# Shaping a minibinder against thioredoxin

The target is thioredoxin: MTKDGELLTVTDDSFDREVLESDIPVLVDFWAPWCGPCRMIAPVVEELAKDYEGRLSVAKVNVDENPATAQRYQVMGIPTLILFKNGQAVERFVGYMPKEDLERKIDALL

The starting design is a helical minibinder of 88 residues: SISEELEKVILELARIFAKIRKKEFTYELLKNSAEGYRDAPDIMVEWLKEAFEYEAREQKDLSKKLAKEFKKKLKEAEKLVKELKKLQ

The two are predicted to dock like this:
């Protein structure tokens, strides 16, 4: 079994290094364990990490444990996905969205 | 109206849940999410119910007072959802 892209667990302390300083775009999933819709999108982002290996990294930020990052990027509801490119937030996806819709939007921004 | 009353009860559930979690940011997330579910308040009520059930399983020192308060308001919300559906 070949190594696939892994979901990065990112914290307030590691966000700049793991997301903003990344050499490739990073899709950040802002979630919480008590959020049912967040659990529905989790497998979608796992598939994206595998499908876009080498072209996109996927990171998860638990907003319960990392409120500073959530506040910094004005995450006002969950789930929220934010695409970072070259250290900048370039697109935001709020709520559940099917994989194909996410792929279309991500492809347009890569 | 029943819709306005249900919205108020949903926000009270969110406040009680935020107190249960002892994290003010929880309230902001739920308040903003409730605004997105204005046209589907039954979905928001179910989400709050599931969130409470998750927290009740995970938290060792769950306040009995807050849990009772939440459950009472949840029953009120569920009743209002049923009443709202009869009007639609």
């Amino acid at each position: 079994m070949t190594k696939d892209g892994e979901l990065l667990t990112v914290t307030d302390d590691s966000f700049d290094r793991e997301v903003l300083e990344s050499d490739i775009p990073v899709l950040v999933d802002f979630w919480a364990p008590w959020c049912g819709p967040c659990r529905m999108i989790a497998p979608v982002v796992e598939e994206l990490a595998k499908d876009y290996e080498g072209r996109l990294s996927v990171a998860k930020v638990n907003v319960d444990e990392n409120p500073a990052t959530a506040q910094r990027y004005q995450v006002m509801g969950i789930p929220t996905l934010i695409l970072f490119k070259n250290g900048q937030a370039v697109e935001r996806f709020v709520g559940y969205m099917p994989k194909e819709d996410l792929e279309r939007k991500i492809d347009a921004l890569l | 109206s029943i819709s306005e009353e249900l919205e108020k009860v949903i926000l009270e559930l969110a406040r009680i849940f935020a107190k249960i979690r002892k994290k003010e940011f929880t309230y902001e997330l739920l308040k903003n999410s409730a605004e997105g579910y204005r046209d589907a308040p039954d979905i928001m009520v179910e989400w709050l119910k599931e969130a409470f059930e998750y927290e009740a399983r995970e938290q060792k020192d769950l306040s009995k007072k807050l849990a009772k308060e939440f459950k009472k308001k949840l029953k009120e919300a569920e009743k209002l959802v049923k009443e709202l559906k009869k009007l639609q």

The site centres on thioredoxin's Trp34, in a loop beside Pro33 and just ahead of the helix bearing Pro37 and Arg39. Nearby target loops supply the acidic Asp64 and a largely nonpolar stretch from Val75 to Ile78. The binder's first three helices surround Trp34 with Phe17, Arg21, Thr26, Leu29, Leu30, Ala51 and Tyr54.

All structures and effects described here are computed predictions, plausible but untested by experiment. Each candidate is made from the reference, the best design so far, and compared with it. Replacements are always in the binder.

## Around the target's Trp34 and Asp64

With tyrosine in place of Arg21 and isoleucine in place of Leu29, the predicted outcome is a loss of engagement. In the reference, Arg21 lies against the target's Trp34 and forms a salt bridge with its Asp64, while Leu29 spans the target's Trp34, Met76, Gly77 and Ile78. The candidate cannot be placed reliably, so the lost charge is only a possible cause.

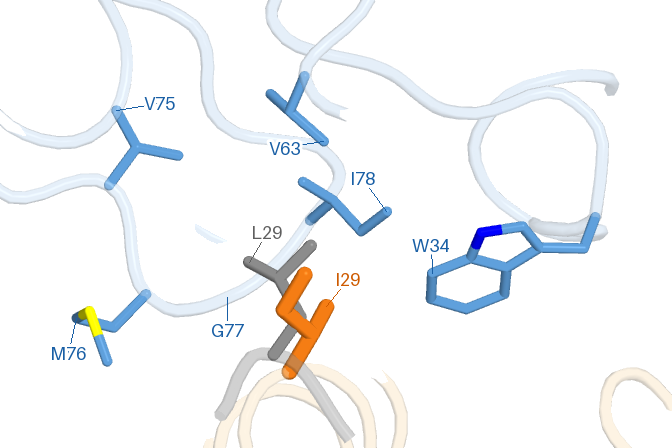
Isoleucine (orange) in place of Leu29 (gray), with target Trp34, Val63 and Val75 to Ile78 in blue. The close-ups each come from a single predicted structure, whose polar contacts are dashed; the text follows the consensus of the predictions, so the two can differ.

According to the prediction, a candidate with arginine in place of Thr26, asparagine in place of Leu29 and phenylalanine in place of Ala51 binds worse than the reference. All three original residues touch the target's Trp34. The new arrangement is uncertain, but added bulk and polarity may suit that ring poorly.

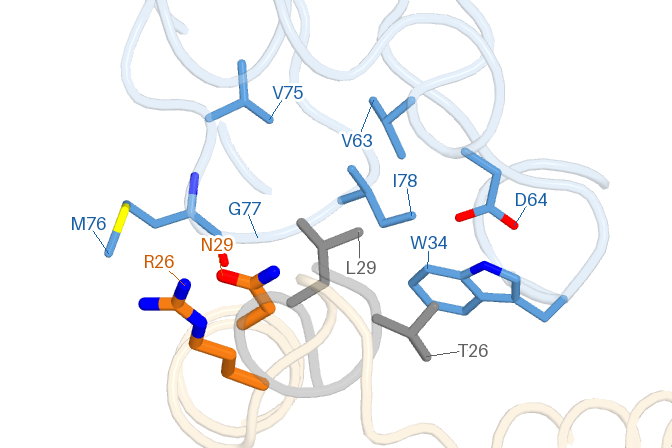
Asparagine in place of Leu29 and arginine in place of Thr26, near target Trp34, Asp64 and Met76.

With lysine in place of Arg21 and asparagine in place of Trp47, predicted affinity goes up sharply. Lys21 keeps the contacts with the target's Trp34 and Asp64. Trp47 hydrogen-bonds to the target's Trp34 backbone and touches its Cys35, Pro37 and Ile78, whereas Asn47 meets only Pro37. The binder's Lys23 now rests against Asp64, and its Glu55 comes near that like charge. These contacts do not readily explain the gain, and neither replacement can be credited alone. This candidate becomes the reference.

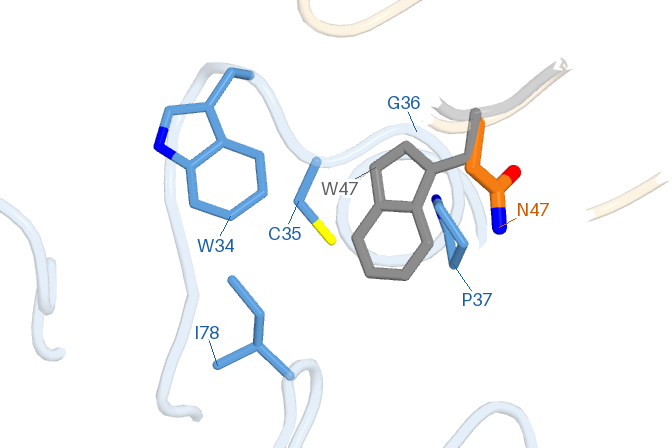
Asparagine in place of Trp47, beside target Trp34, Cys35, Pro37 and Ile78.

For arginine in place of Glu28 and aspartate in place of Glu55, the computed outcome is a loss. Position 28 grazes the target's Met76 before and after, and arginine also brushes its Gln71. Asp55 no longer approaches the target's Asp64, which should ease repulsion, so the contacts leave this loss unexplained.

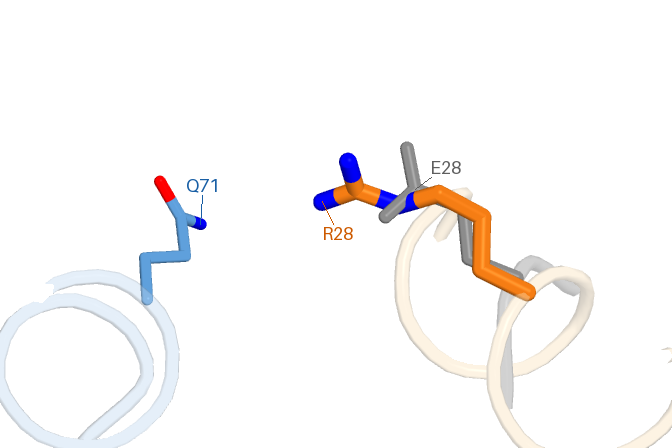
Arginine in place of Glu28, with target Gln71.

A candidate with phenylalanine in place of Ala51 and isoleucine in place of Glu55 is predicted to bind far worse. Ala51 sits directly against the target's Trp34, and Glu55 near its Asp64. No dependable complex emerges, though a phenyl ring may well crowd a space that fits a methyl group.

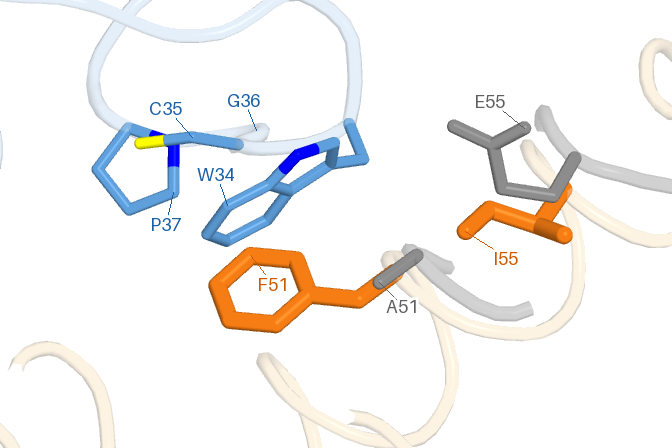
Phenylalanine in place of Ala51 and isoleucine in place of Glu55, with target Trp34 to Pro37.

With serine in place of Ala51 and threonine in place of Tyr54, modelled affinity drops steeply. Tyr54 covers the target's Pro33 and joins Ala51 against Trp34. The new contacts are unresolved, but two small polar side chains probably offer these rings less nonpolar surface.

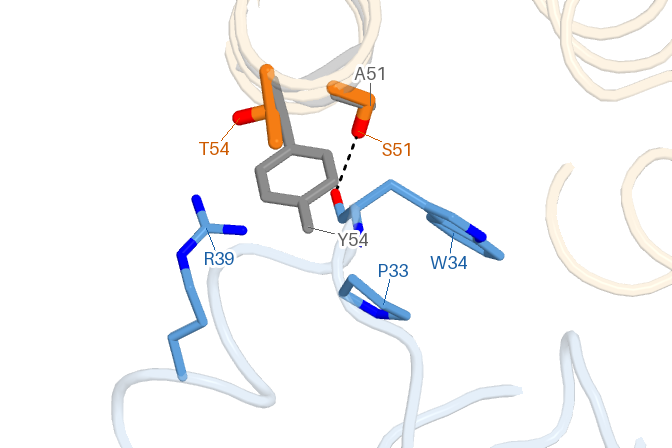
Serine in place of Ala51 and threonine in place of Tyr54, with target Pro33, Trp34 and Arg39.

The predicted result of alanine in place of Lys21 and isoleucine in place of Thr26 is a large loss. Both original residues flank the target's Trp34, and the candidate finds no clear position. Alanine cannot form the salt bridge to the target's Asp64, and isoleucine is bulkier than threonine; either could matter.

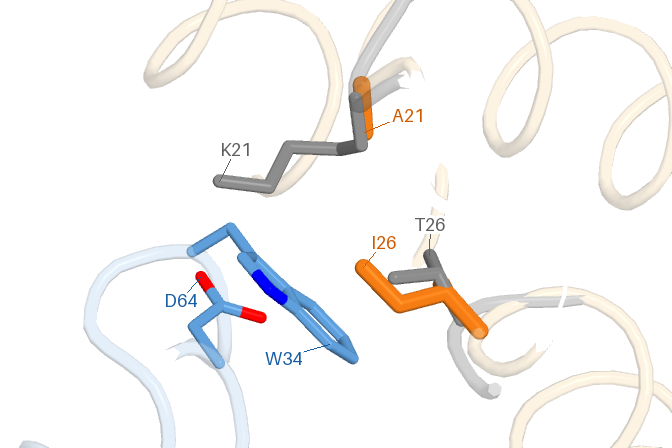
Isoleucine in place of Thr26 and alanine in place of Lys21, with target Trp34 and Asp64.

## The target's Val75 to Ile78 loop and its neighbours

According to the prediction, proline in place of Leu29 with leucine in place of Ala51 makes binding far worse. Leu29 links this target loop to Trp34, which Ala51 also touches. The candidate's placement is doubtful. Proline lacks the backbone hydrogen a helix uses and may distort the second helix, while leucine may crowd Trp34.

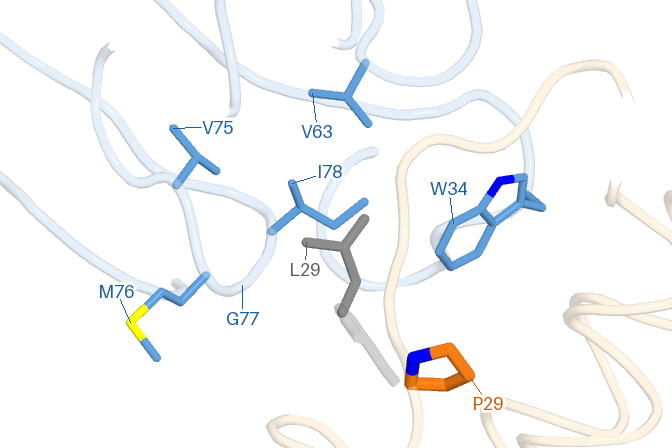
Proline in place of Leu29, laid onto the reference's pose, with target Trp34, Val63 and Val75 to Ile78.

With arginine in place of Phe25 and isoleucine in place of Tyr37, expected affinity falls a long way. Phe25 rests on the target's Ala70 and Gln71, whereas arginine only skims them and nearby Pro67 and Val75. Ile37 loses a light touch on the target's Pro37, and the binder's Glu55 leaves the vicinity of Asp64. Looser packing without the two rings is a plausible cause.

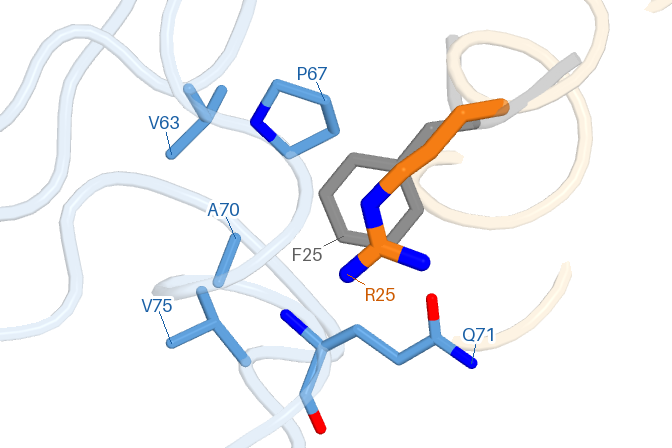
Arginine in place of Phe25, with target Pro67, Ala70, Gln71 and Val75.

For lysine in place of Thr26 and methionine in place of Tyr54, the modelled outcome is a large loss. Both original residues border the target's Trp34, and Tyr54 also meets its Pro33. Long, flexible chains may enclose Trp34 less well, though there is no trustworthy structure to show it.

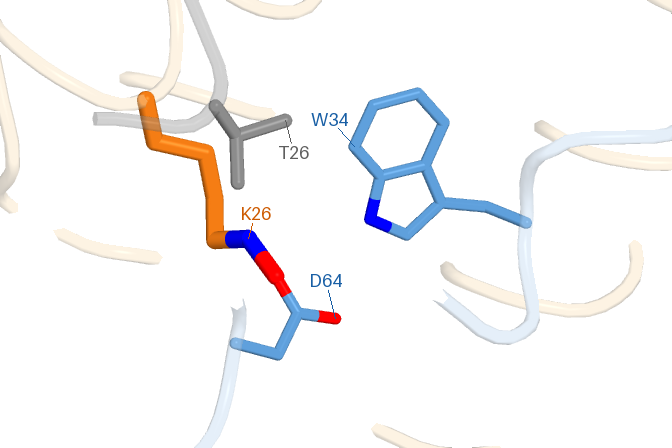
Lysine in place of Thr26, with target Trp34 and Asp64.

A candidate with glutamate in place of Lys23, alanine in place of Phe25 and phenylalanine in place of Asn47 is predicted to bind far worse. Lys23 touches the target's Asp64 and hydrogen-bonds to its backbone. Glu23, possibly repelled by that acid, makes no lasting contact, and neither does Ala25. Phe47 reaches the target's Trp34 and Cys35 as well as Pro37, apparently without making up the difference.

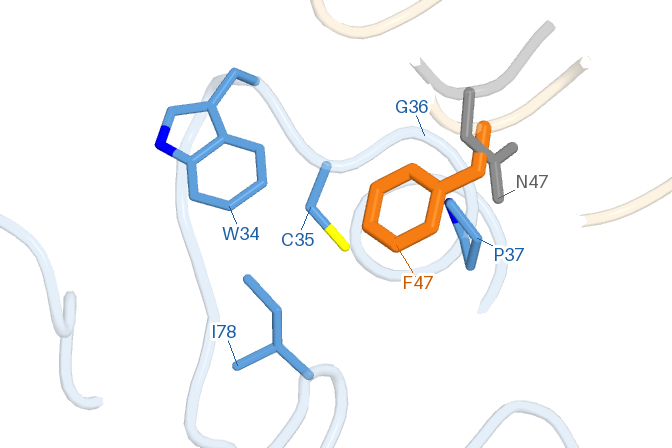
Phenylalanine in place of Asn47, with target Trp34 to Pro37 and Ile78.

With tyrosine in place of Leu30 and phenylalanine in place of Asn47, computed affinity goes far down. Leu30 meets the target's Trp34 and Asn47 its Pro37, while the new contacts cannot be assigned. Either ring might crowd the site, and every comparison at position 47 favors the design with asparagine, although other replacements are always involved.

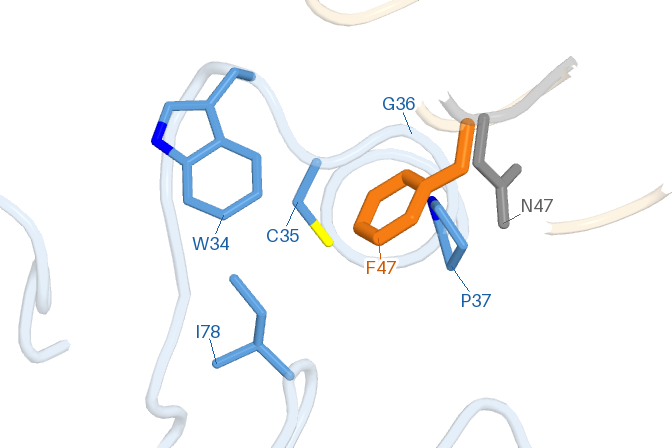
Phenylalanine in place of Asn47, beside target Trp34, Cys35, Pro37 and Ile78.

## The rim near the target's Val94 and the binder's outer positions

The predicted outcome of arginine in place of Gly36, isoleucine in place of Leu62 and lysine in place of Glu69 is an improvement. None of the original residues holds a target contact, and only Arg36 gains one, against the target's Val94. Arginine also favors a helix more than glycine does. Both effects may help, but the replacement is not isolated. All three pass into the new reference.

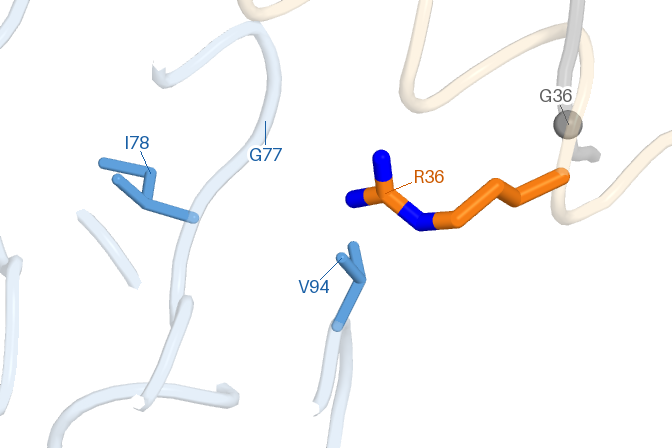
Arginine in place of the binder's Gly36, with target Gly77, Ile78 and Val94.

A candidate with arginine in place of Lys71 and methionine in place of Leu74 is predicted to bind about as well as the reference. These conservative changes lie on the fourth helix, with no persistent target contact before or after. They are not kept.

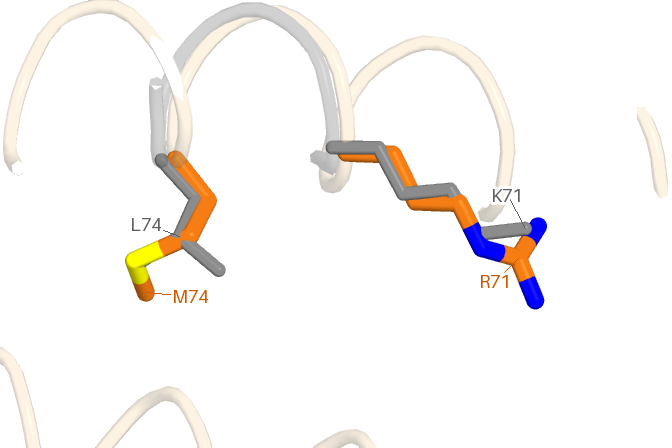
Arginine in place of Lys71 and methionine in place of Leu74, with no target residue near enough to draw.

## Along the binder's second helix

With tyrosine in place of Leu29 and glutamate in place of Met44, predicted affinity goes up. Tyr29 keeps leucine's partners and adds the target's Val63 and Val75, suggesting that it fills this nonpolar patch more fully. Position 44 makes no stable contact in either form, though an indirect contribution remains possible.

The binder's neighbouring residues adjust. Phe25 leaves the target's Ala70 and settles on Gln71, Glu28 leans on Met76, and Asn32 trades its hydrogen bond to the Met76 backbone for contact with Gly77. Both replacements enter the reference.

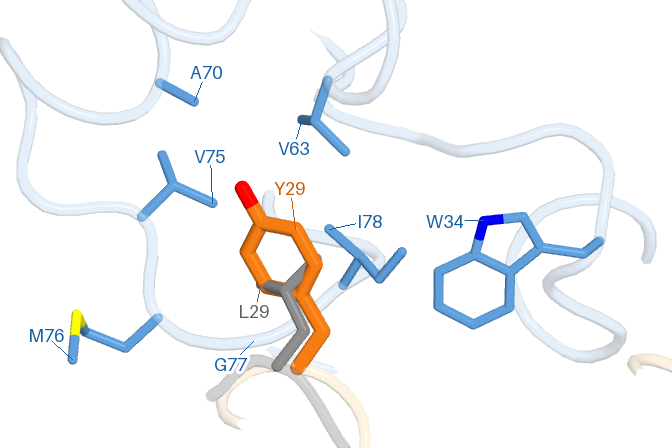
Tyrosine in place of Leu29, with target Trp34, Val63 and Val75 to Ile78.

For phenylalanine in place of Tyr29, histidine in place of Arg36 and serine in place of Glu50, the computed outcome is a large loss. Phe29 keeps the nonpolar patch but loses the target's Trp34. In the current reference, Arg36 hydrogen-bonds to the target's Ile78 backbone and touches its Gly95; histidine does neither. Glu50 forms a salt bridge with the target's Arg39, which serine scarcely reaches. The binder's Glu28, Asn32 and Tyr37 also lose packing contacts, so the damage may have several sources.

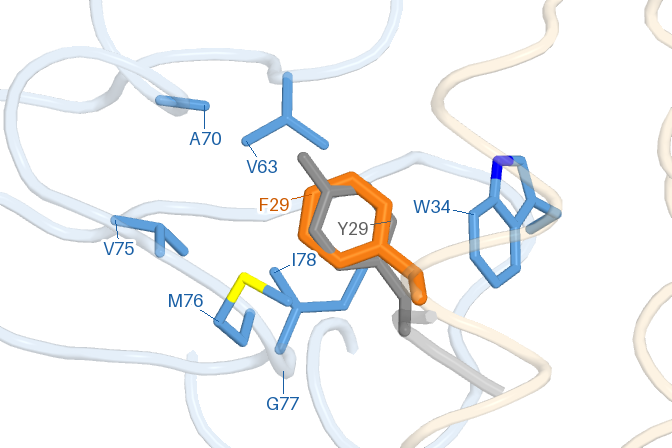
Phenylalanine in place of Tyr29, with target Trp34, Val63 and Val75 to Ile78.

## The whole interface

The best design carries Lys21, Tyr29, Arg36, Glu44, Asn47, Ile62 and Lys69. Its interface is modelled with confidence, and it is predicted to bind far better than the starting design.

Its sequence is: SISEELEKVILELARIFAKIKKKEFTYEYLKNSAERYRDAPDIEVENLKEAFEYEAREQKDISKKLAKKFKKKLKEAEKLVKELKKLQ

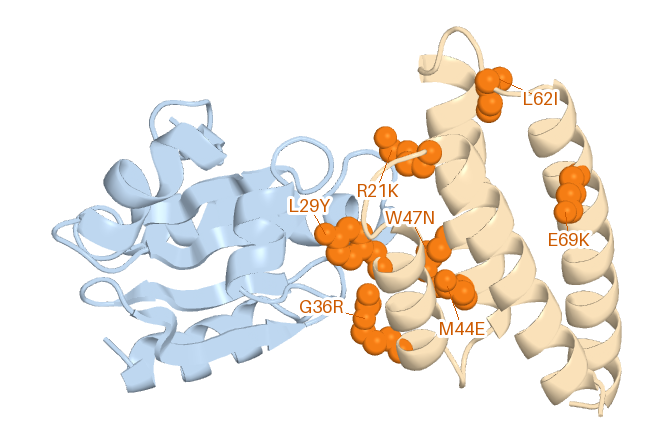
The final complex, with the target pale blue, the binder pale orange and side chains that differ from the start as orange spheres.

The predictions favor a close, largely nonpolar enclosure for thioredoxin's Trp34, built from the binder's Phe17, Thr26 and Leu30, a small alanine at 51 and an aromatic ring at 54. They favor tyrosine at 29, joining Trp34 to the target's Val63 and its Val75 to Ile78 loop, along with phenylalanine at 25 and a compact asparagine at 47. Around this core, the preferred designs set Lys21 and Lys23 by the target's Asp64, Glu50 by its Arg39, and Arg36 within reach of its Ile78 backbone.

Because the replacements come in groups, each single preference is an inference. With that caution, the predictions argue against extra bulk at 26, 30 or 51, aromatic rings at 47, proline or asparagine at 29, removing the rings at 25 and 54, and giving up the charge pairs at the rim.